Scientist: The target is a bacterial AraC effector-binding domain-containing protein.

Target sequence: MMKYELRELPSFSVIGLEQELTEQKSTNLERCLSFWPTFNRQLKSNGLSQQNAAWTKFAFMKRREARLIYYCAVPFTSKVPANFVLEEIPACKYLVVEHRGAMAHIYSTYADIYQGLIPKLGLSLEQTNFLHFEKYDEKFHWNRESSVIEIWVPLKA

Starting minibinder sequence: SVREMDDRIKKEAPEYSDIEVHVTILADPNGDEPVGKLILIFILIFKKKKGKTAYVVFTAVVRKFDDKEEDKVVNELLKEIKKH

Co-folded model of the target and the binder:
Amino acid sequence: MMKYELRELPSFSVIGLEQELTEQKSTNLERCLSFWPTFNRQLKSNGLSQQNAAWTKFAFMKRREARLIYYCAVPFTSKVPANFVLEEIPACKYLVVEHRGAMAHIYSTYADIYQGLIPKLGLSLEQTNFLHFEKYDEKFHWNRESSVIEIWVPLKA
Amino acid sequence: SVREMDDRIKKEAPEYSDIEVHVTILADPNGDEPVGKLILIFILIFKKKKGKTAYVVFTAVVRKFDDKEEDKVVNELLKEIKKH
Repeated sequence: MMKYELRELPSFSVIGLEQELTEQKSTNLERCLSFWPTFNRQLKSNGLSQQNAAWTKFAFMKRREARLIYYCAVPFTSKVPANFVLEEIPACKYLVVEHRGAMAHIYSTYADIYQGLIPKLGLSLEQTNFLHFEKYDEKFHWNRESSVIEIWVPLKA
Repeated sequence: SVREMDDRIKKEAPEYSDIEVHVTILADPNGDEPVGKLILIFILIFKKKKGKTAYVVFTAVVRKFDDKEEDKVVNELLKEIKKH
């Protein structure tokens, strides 16, 4: 059985950029290719670059009516720059799973979570806001076996 | 597009009422430049009717996304959904 944790969090705020994924295919593809680099450059230009030894970034998707919106974000501290949005990660019980290894293999970790752990443990998802968020920090390395991405899945109490 | 995929699923598999499409973008969150090839991962999660909840993960990895590749991915997705 893969390792997991059950954790409770209070709500907390993040700031970042949003990108709608329901638009035409060619537009979505080009925006996806440059989205994280664009976000990182805007973090630098707003004086929000994090220190190398202690950084945290989030990725999540929300559905707003018929629109699917992808977010990349950092923790909120004091102000929201122009063109950034303020979003909340809800107070919730979470299933927490680490994806270990190269990011390109994250799809098998998602399958193990949703088709393995959740049904085996009889867990009920809380899907009001999003299906899960991804947390990246200094443990992440693009293509190393030691790389870690945390996947946080909201659960009903 | 994701909207066109959602429309086809509702039309061709109406017995599945709740479908959540989730996309993970494969990128280096610290990168200043685009990572070589773009890989979009579609994670489709749906519930069966009749009071049971089931989650099915379908993953499509694309390096080039045009009309032919989209049709191929959607057809494979519809096959997988209809198995459940």

All structures and binding outcomes here are computational predictions, not measurements. What does L26V do in the binder's first strand?

Colleague: It is predicted to diminish binding sharply. L26 rests against the target's M103 and A104, and with valine the binder can no longer be placed reliably. Valine is also hydrophobic, but it is shorter and branches next to the backbone, so it probably cannot fill the same space. The starting design remains our template.

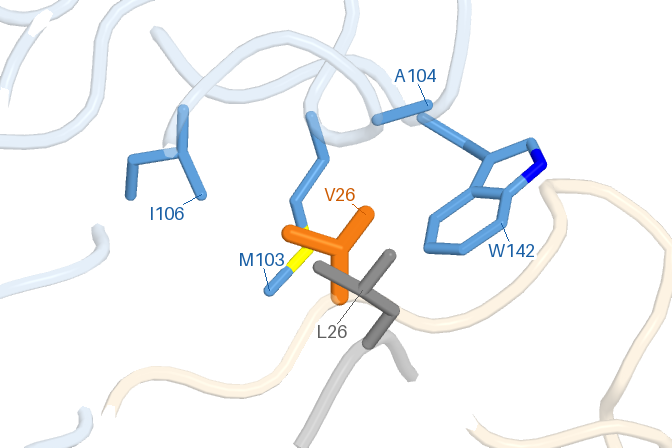
L26V laid onto the earlier pose, with the old side chain gray, the new one orange, and target residues M103, A104, I106 and W142 blue. Here and below, any dashes link polar atoms that lie close in one sampled model; the discussion ignores those that don't recur across predictions.

Scientist: And P29N, in the loop after that strand?

Colleague: The modelled interface deteriorates severely. P29 nestles among the target's W36, Y136 and F140, while its backbone hydrogen-bonds to target N40 and K57. The variant has no dependable binding position. A flexible, polar asparagine likely sacrifices both the fit against those aromatic rings and the loop shape behind the hydrogen bonds.

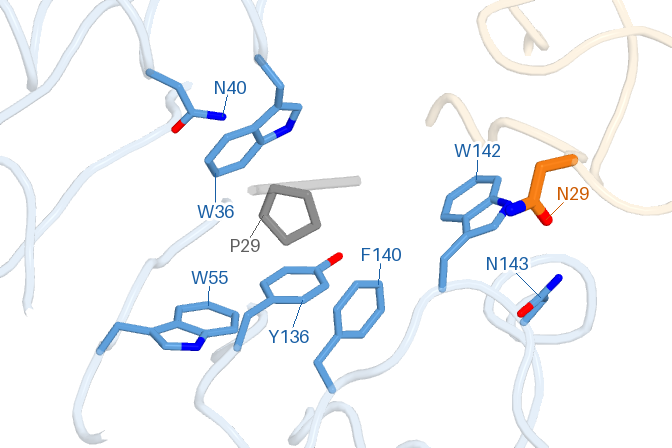
P29N laid onto the earlier pose, near target W36, N40, Y136 and F140.

Scientist: What about I43Y, in the second strand?

Colleague: That is predicted to be damaging. Isoleucine contacts the target's Y110, whereas tyrosine leaves the binder's placement uncertain. Its larger ring and hydroxyl may be hard to accommodate there.

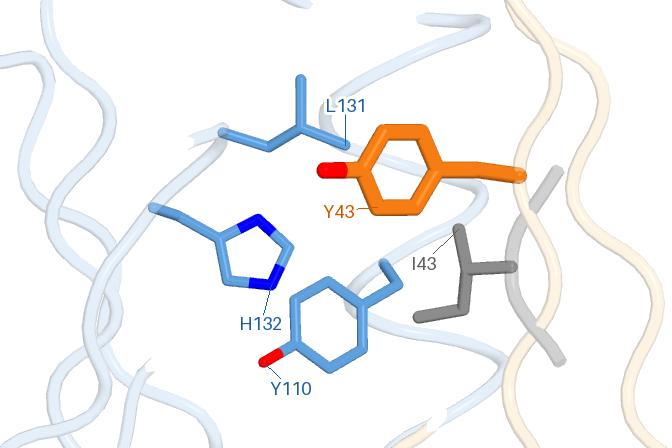
I43Y laid onto the earlier pose, beside target Y110, L131 and H132.

Scientist: How does L26F+V56L compare?

Colleague: The pair is predicted to be tolerated, with no real gain, so the template stays. F26 keeps target M103 and trades A104 for I106, Y110 and E134. Binder position 56, in the third strand, only grazes target Q115 either way. Elsewhere, binder T24 gains a hydrogen bond to target H132, while binder A27 leaves target W36. There seems to be room for a ring at 26, though neither substitution is seen alone.

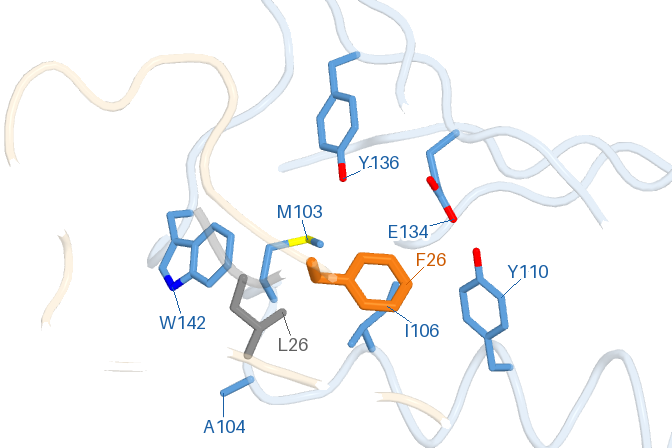
L26F among target M103, I106, Y110 and E134.

Scientist: What happens with D28P, back in the loop?

Colleague: Predicted binding falls steeply. D28 lies against the target's W142, and proline leaves no convincing bound arrangement. Placed directly before the binder's P29, a second proline may force the backbone into an unsuitable shape.

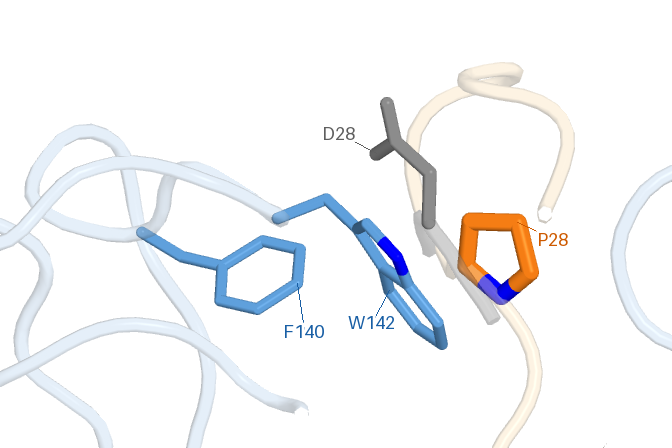
D28P beside target F140 and W142.

Scientist: And D32W, further along?

Colleague: It is predicted to be highly damaging. D32 only skims the target's P37 and R41, yet with tryptophan the complex is no longer modelled with confidence. A bulky ring replacing a small, charged side chain could crowd that target helix or distort the loop.

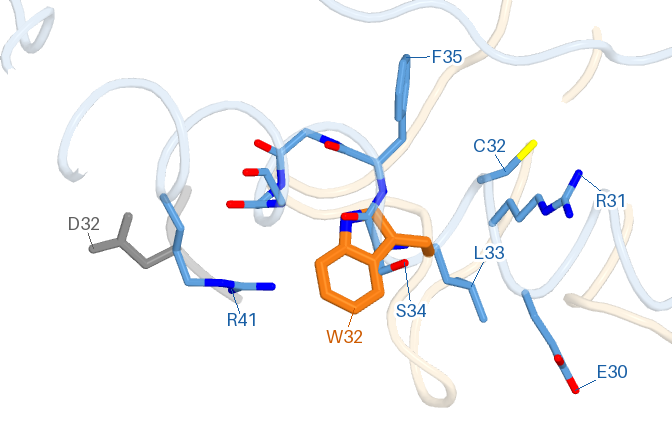
D32W laid onto the earlier pose, near target L33, W36, P37 and R41.

Scientist: What does R3F do in the first helix?

Colleague: It is predicted to boost binding, and this variant becomes the template. Arginine makes only glancing contact with the target's T22 and A66, while phenylalanine settles against T22. A flat, nonpolar ring may suit this edge of the site better than a flexible, charged chain.

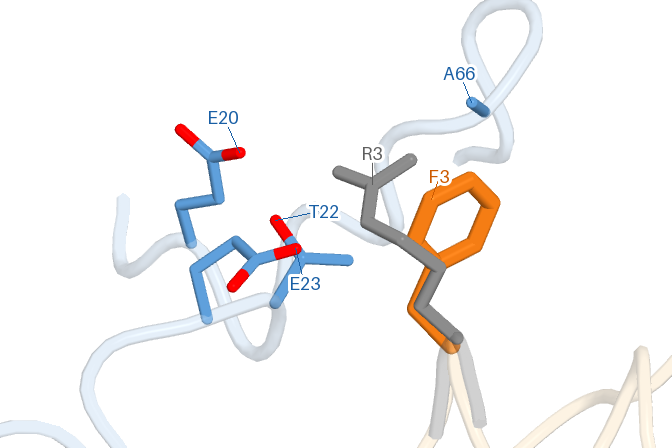
R3F near target E20, T22, E23 and A66.

Scientist: With that carried forward, how does L26I+I45F fare?

Colleague: The modelled interface deteriorates. I26 retains target M103 but exchanges I106 for W142. In the second strand, I45 only brushes target Q127 and L131, while F45 presses against L125 and L131. However, binder L38 and I41 lose target L33 and Y107, respectively. Added local contact may come at the expense of the strand's overall fit, but the blame cannot be assigned to either substitution.

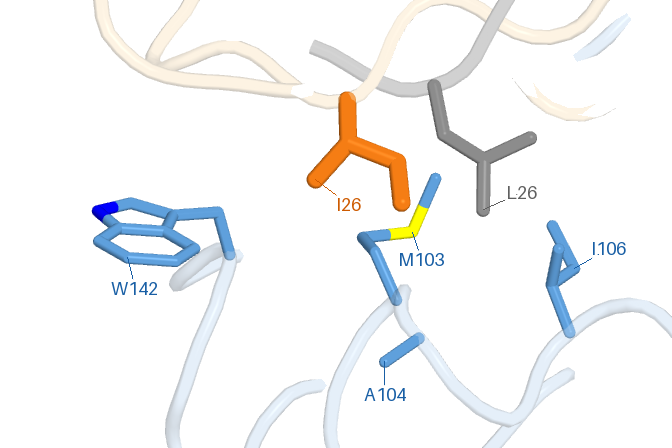
L26I with target M103, A104, I106 and W142.

Scientist: What about I43W?

Colleague: It is predicted to diminish binding. In this template I43 touches the target's Y114 and L131, while tryptophan finds no lasting partner. Binder D28 also loses target W142, and binder I41 loses target Y107. Together with the tyrosine variant, this suggests that large aromatics fit position 43 poorly.

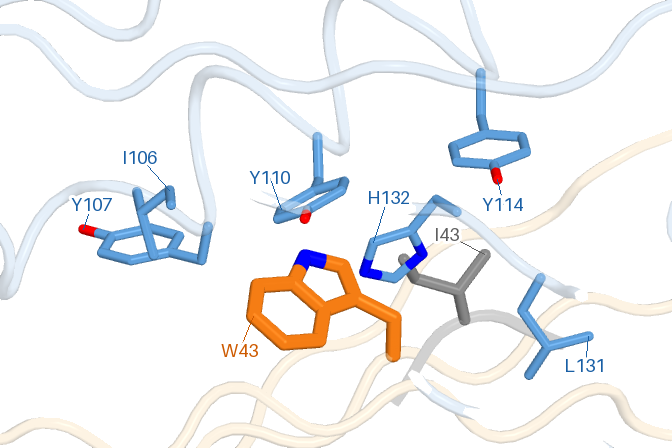
I43W near target Y107, Y110, Y114 and L131.

Scientist: And F58V, in the third strand?

Colleague: The modelled interface improves greatly, giving a new template. Neither residue makes consistent contact with the target, so direct contacts do not explain it. Binder I39 gains target W142, and binder F3 moves from target T22 to L29, while binder P34 and V35 lose contacts. The smaller side chain might let the binder's own fold settle differently.

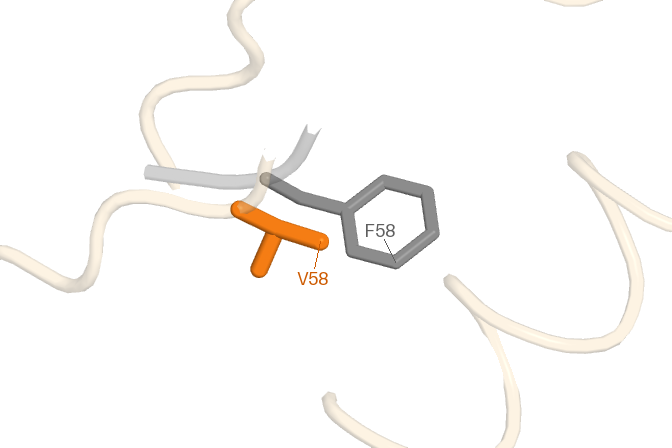
F58V, with no target residue close enough to be drawn.

Scientist: What comes of S1L+E4T, at the binder's amino terminus?

Colleague: Together they are predicted to be damaging. S1 lightly touches target N28, and E4 target T22, E23 and Q24; neither replacement holds a contact. Binder F3 also loses target L21, L29 and L68, although binder V2 picks up L68. The pair may shift the start of the helix.

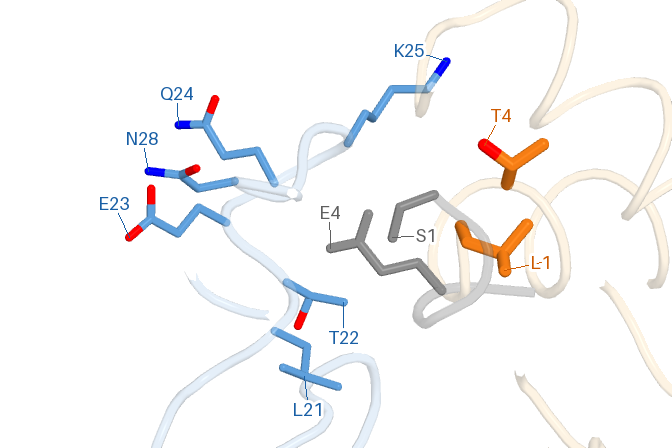
S1L+E4T near target T22, E23, Q24 and N28.

Scientist: How about G31A, in the loop after the first strand?

Colleague: That is predicted to be advantageous, and it joins the template. Alanine preserves glycine's backbone hydrogen bond to target N40 and adds contact with target P37. Its methyl group plausibly fills a small gap while steadying the loop. Further away, binder V57 gains a backbone hydrogen bond to target Y107 but loses contact with Y114.

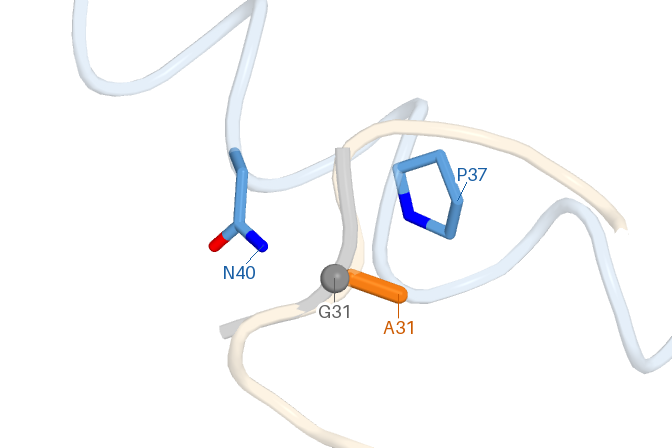
G31A beside target P37 and N40.

Scientist: And V21L+V35A?

Colleague: Predicted binding is essentially unchanged, so neither is kept from this variant. Binder position 21, in the first strand, has no stable target contact with either side chain, and loop position 35 just grazes target L33 before and after. Neither side chain appears to contribute much here.

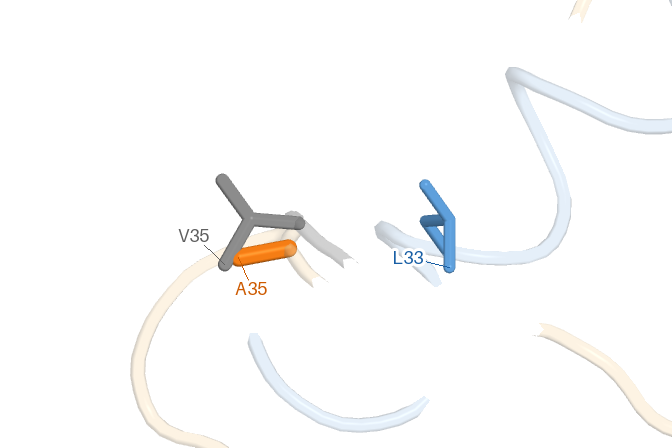
V35A next to target L33.

Scientist: What does Y55R do in the third strand?

Colleague: It is predicted to diminish binding drastically. Y55 lies on a hydrophobic patch formed by the target's Y114, I118 and L125, and arginine fails to engage it. A charged group is probably a poor substitute for the ring on that surface. A new salt bridge between binder D6 and target R63 does not compensate.

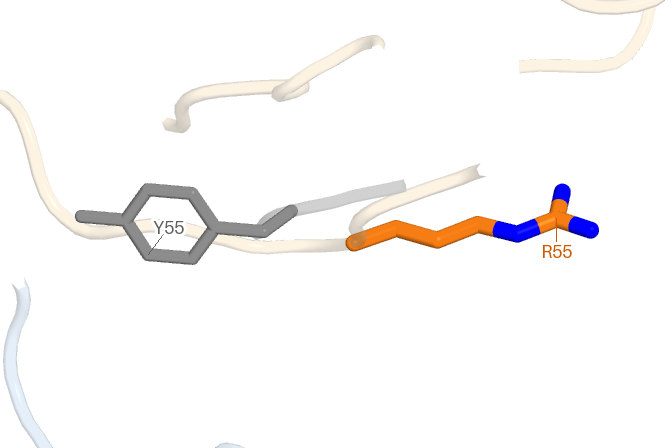
Y55R with the old binder laid onto the new pose and no target residue close enough to be drawn.

Scientist: And nearby V57L?

Colleague: Here the modelled interface deteriorates. V57 fits against the target's Y107, Y110, A111 and Q115, with backbone hydrogen bonds to Y107 and Q115. Leucine loses both bonds and the Y107 contact, although binder Y55 gains a backbone bond to Q115. The longer side chain may nudge the strand away from the target helix.

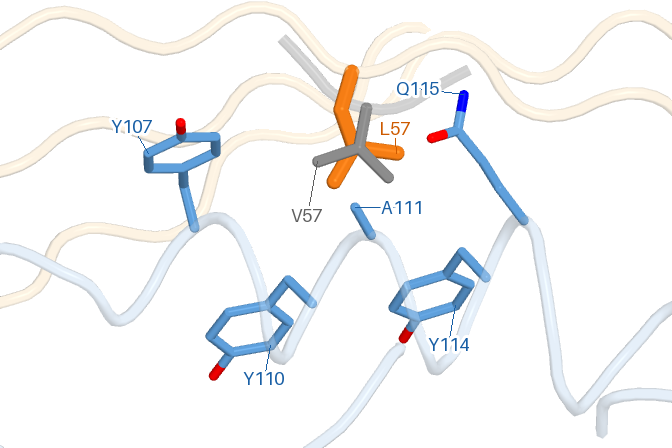
V57L against target Y107, Y110, A111 and Q115.

Scientist: What about V35A+G36E, in the loop before the second strand?

Colleague: The pair is predicted to boost binding, and both enter the template. Position 35 goes from skimming target L33 to forming a backbone-to-backbone hydrogen bond with it, while position 36 still only brushes L33. Binder F3 also moves from target L21, L29 and C32 to R63, A66 and R67. Replacing a flexible glycine may favor a useful loop shape. V35A made no difference alongside V21L, but that does not establish that G36E acts alone.

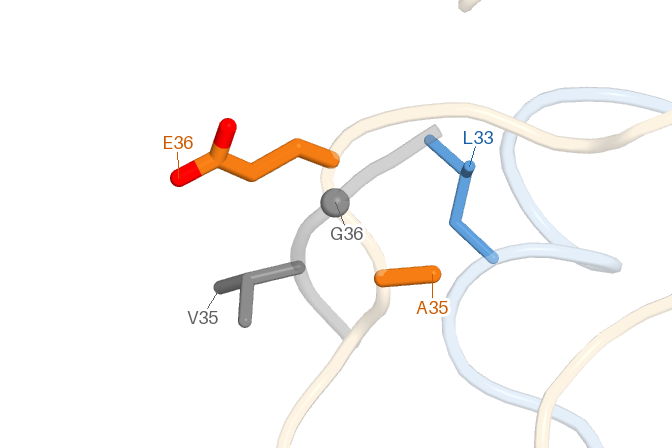
V35A+G36E beside target L33.

Scientist: How does F3Y+A31I do?

Colleague: It is predicted to be severely damaging. Y3 sits against target L21 and N28 instead of R63, A66 and R67, and binder E20 and H22 also lose target R63. I31 keeps alanine's contact with target P37 and its backbone bond to N40. The added hydroxyl could redirect the helix, or isoleucine could strain the loop; this variant cannot separate the two.

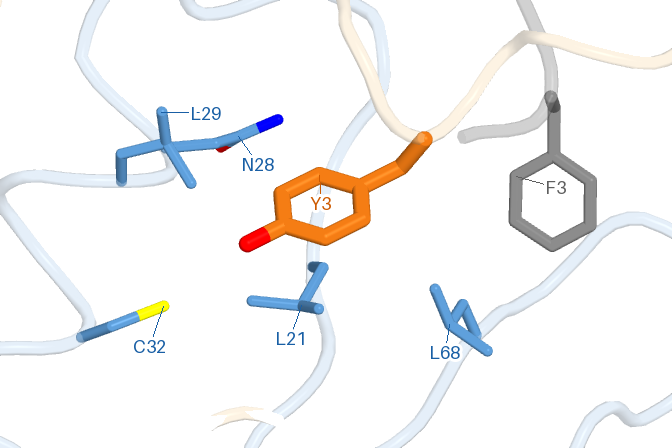
F3Y with the old binder laid onto the new pose, near target L21, N28, L29 and L68.

Scientist: And T59V, in the third strand?

Colleague: Predicted binding diminishes. Both residues lie against target Y107, so the contacts offer no explanation. Valine has nearly threonine's shape, which hints that the hydroxyl matters, perhaps through interactions with water or within the binder.

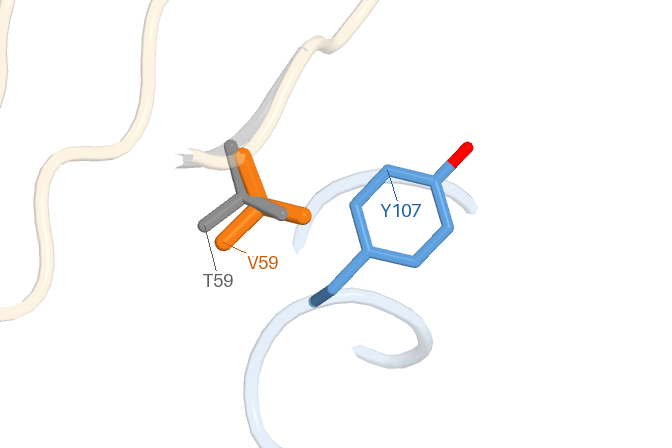
T59V beside target Y107.

Scientist: Which design ranks highest overall?

Colleague: The template carrying R3F+G31A+V35A+G36E+F58V. Its interface is modelled with confidence, and its predicted binding is far better than that of the starting design.

Final sequence: SVFEMDDRIKKEAPEYSDIEVHVTILADPNADEPAEKLILIFILIFKKKKGKTAYVVVTAVVRKFDDKEEDKVVNELLKEIKKH

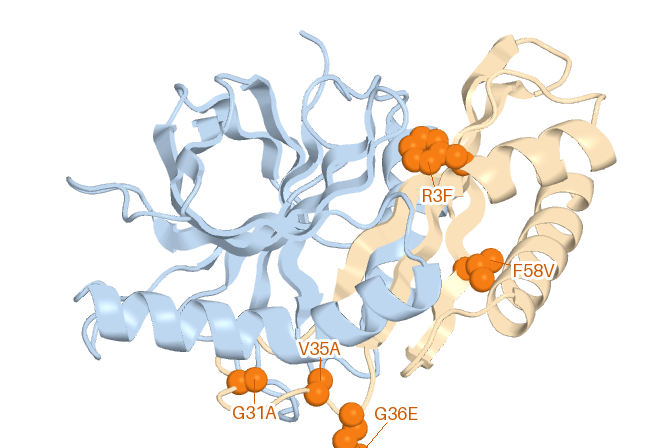
The whole final complex, with the target pale blue, the binder pale orange and the side chains that differ from the start as orange spheres.

Scientist: So what does this target want from a binder?

Colleague: The predictions favor closely fitted hydrophobic side chains along the strands, together with a precisely shaped loop. In that loop, binder P29 sits among target W36, Y136 and F140, binder D28 lies against target F140 and W142, and a small alanine at 31 meets target P37. Backbone hydrogen bonds tie the loop to target N40 and K57.

On the strands, they favor leucine at 26 against target M103 and I106, with phenylalanine a possible alternative, and isoleucine at 43 against target Y114 and L131. Tyrosine at 55 covers the patch around target I118, while compact valine at 57 and threonine at 59 follow the helix bearing target Y107. At the edges, phenylalanine at 3 and the A35 and E36 pair are preferred. So is valine at 58, a reminder that positions without target contact can matter greatly.

The predictions argue against valine at 26, proline at 28, asparagine at 29, tryptophan at 32, large aromatics at 43, arginine at 55, leucine at 57 and valine at 59. They favor side chains that match the available space and preserve the backbone's hydrogen bonds over those that simply add bulk.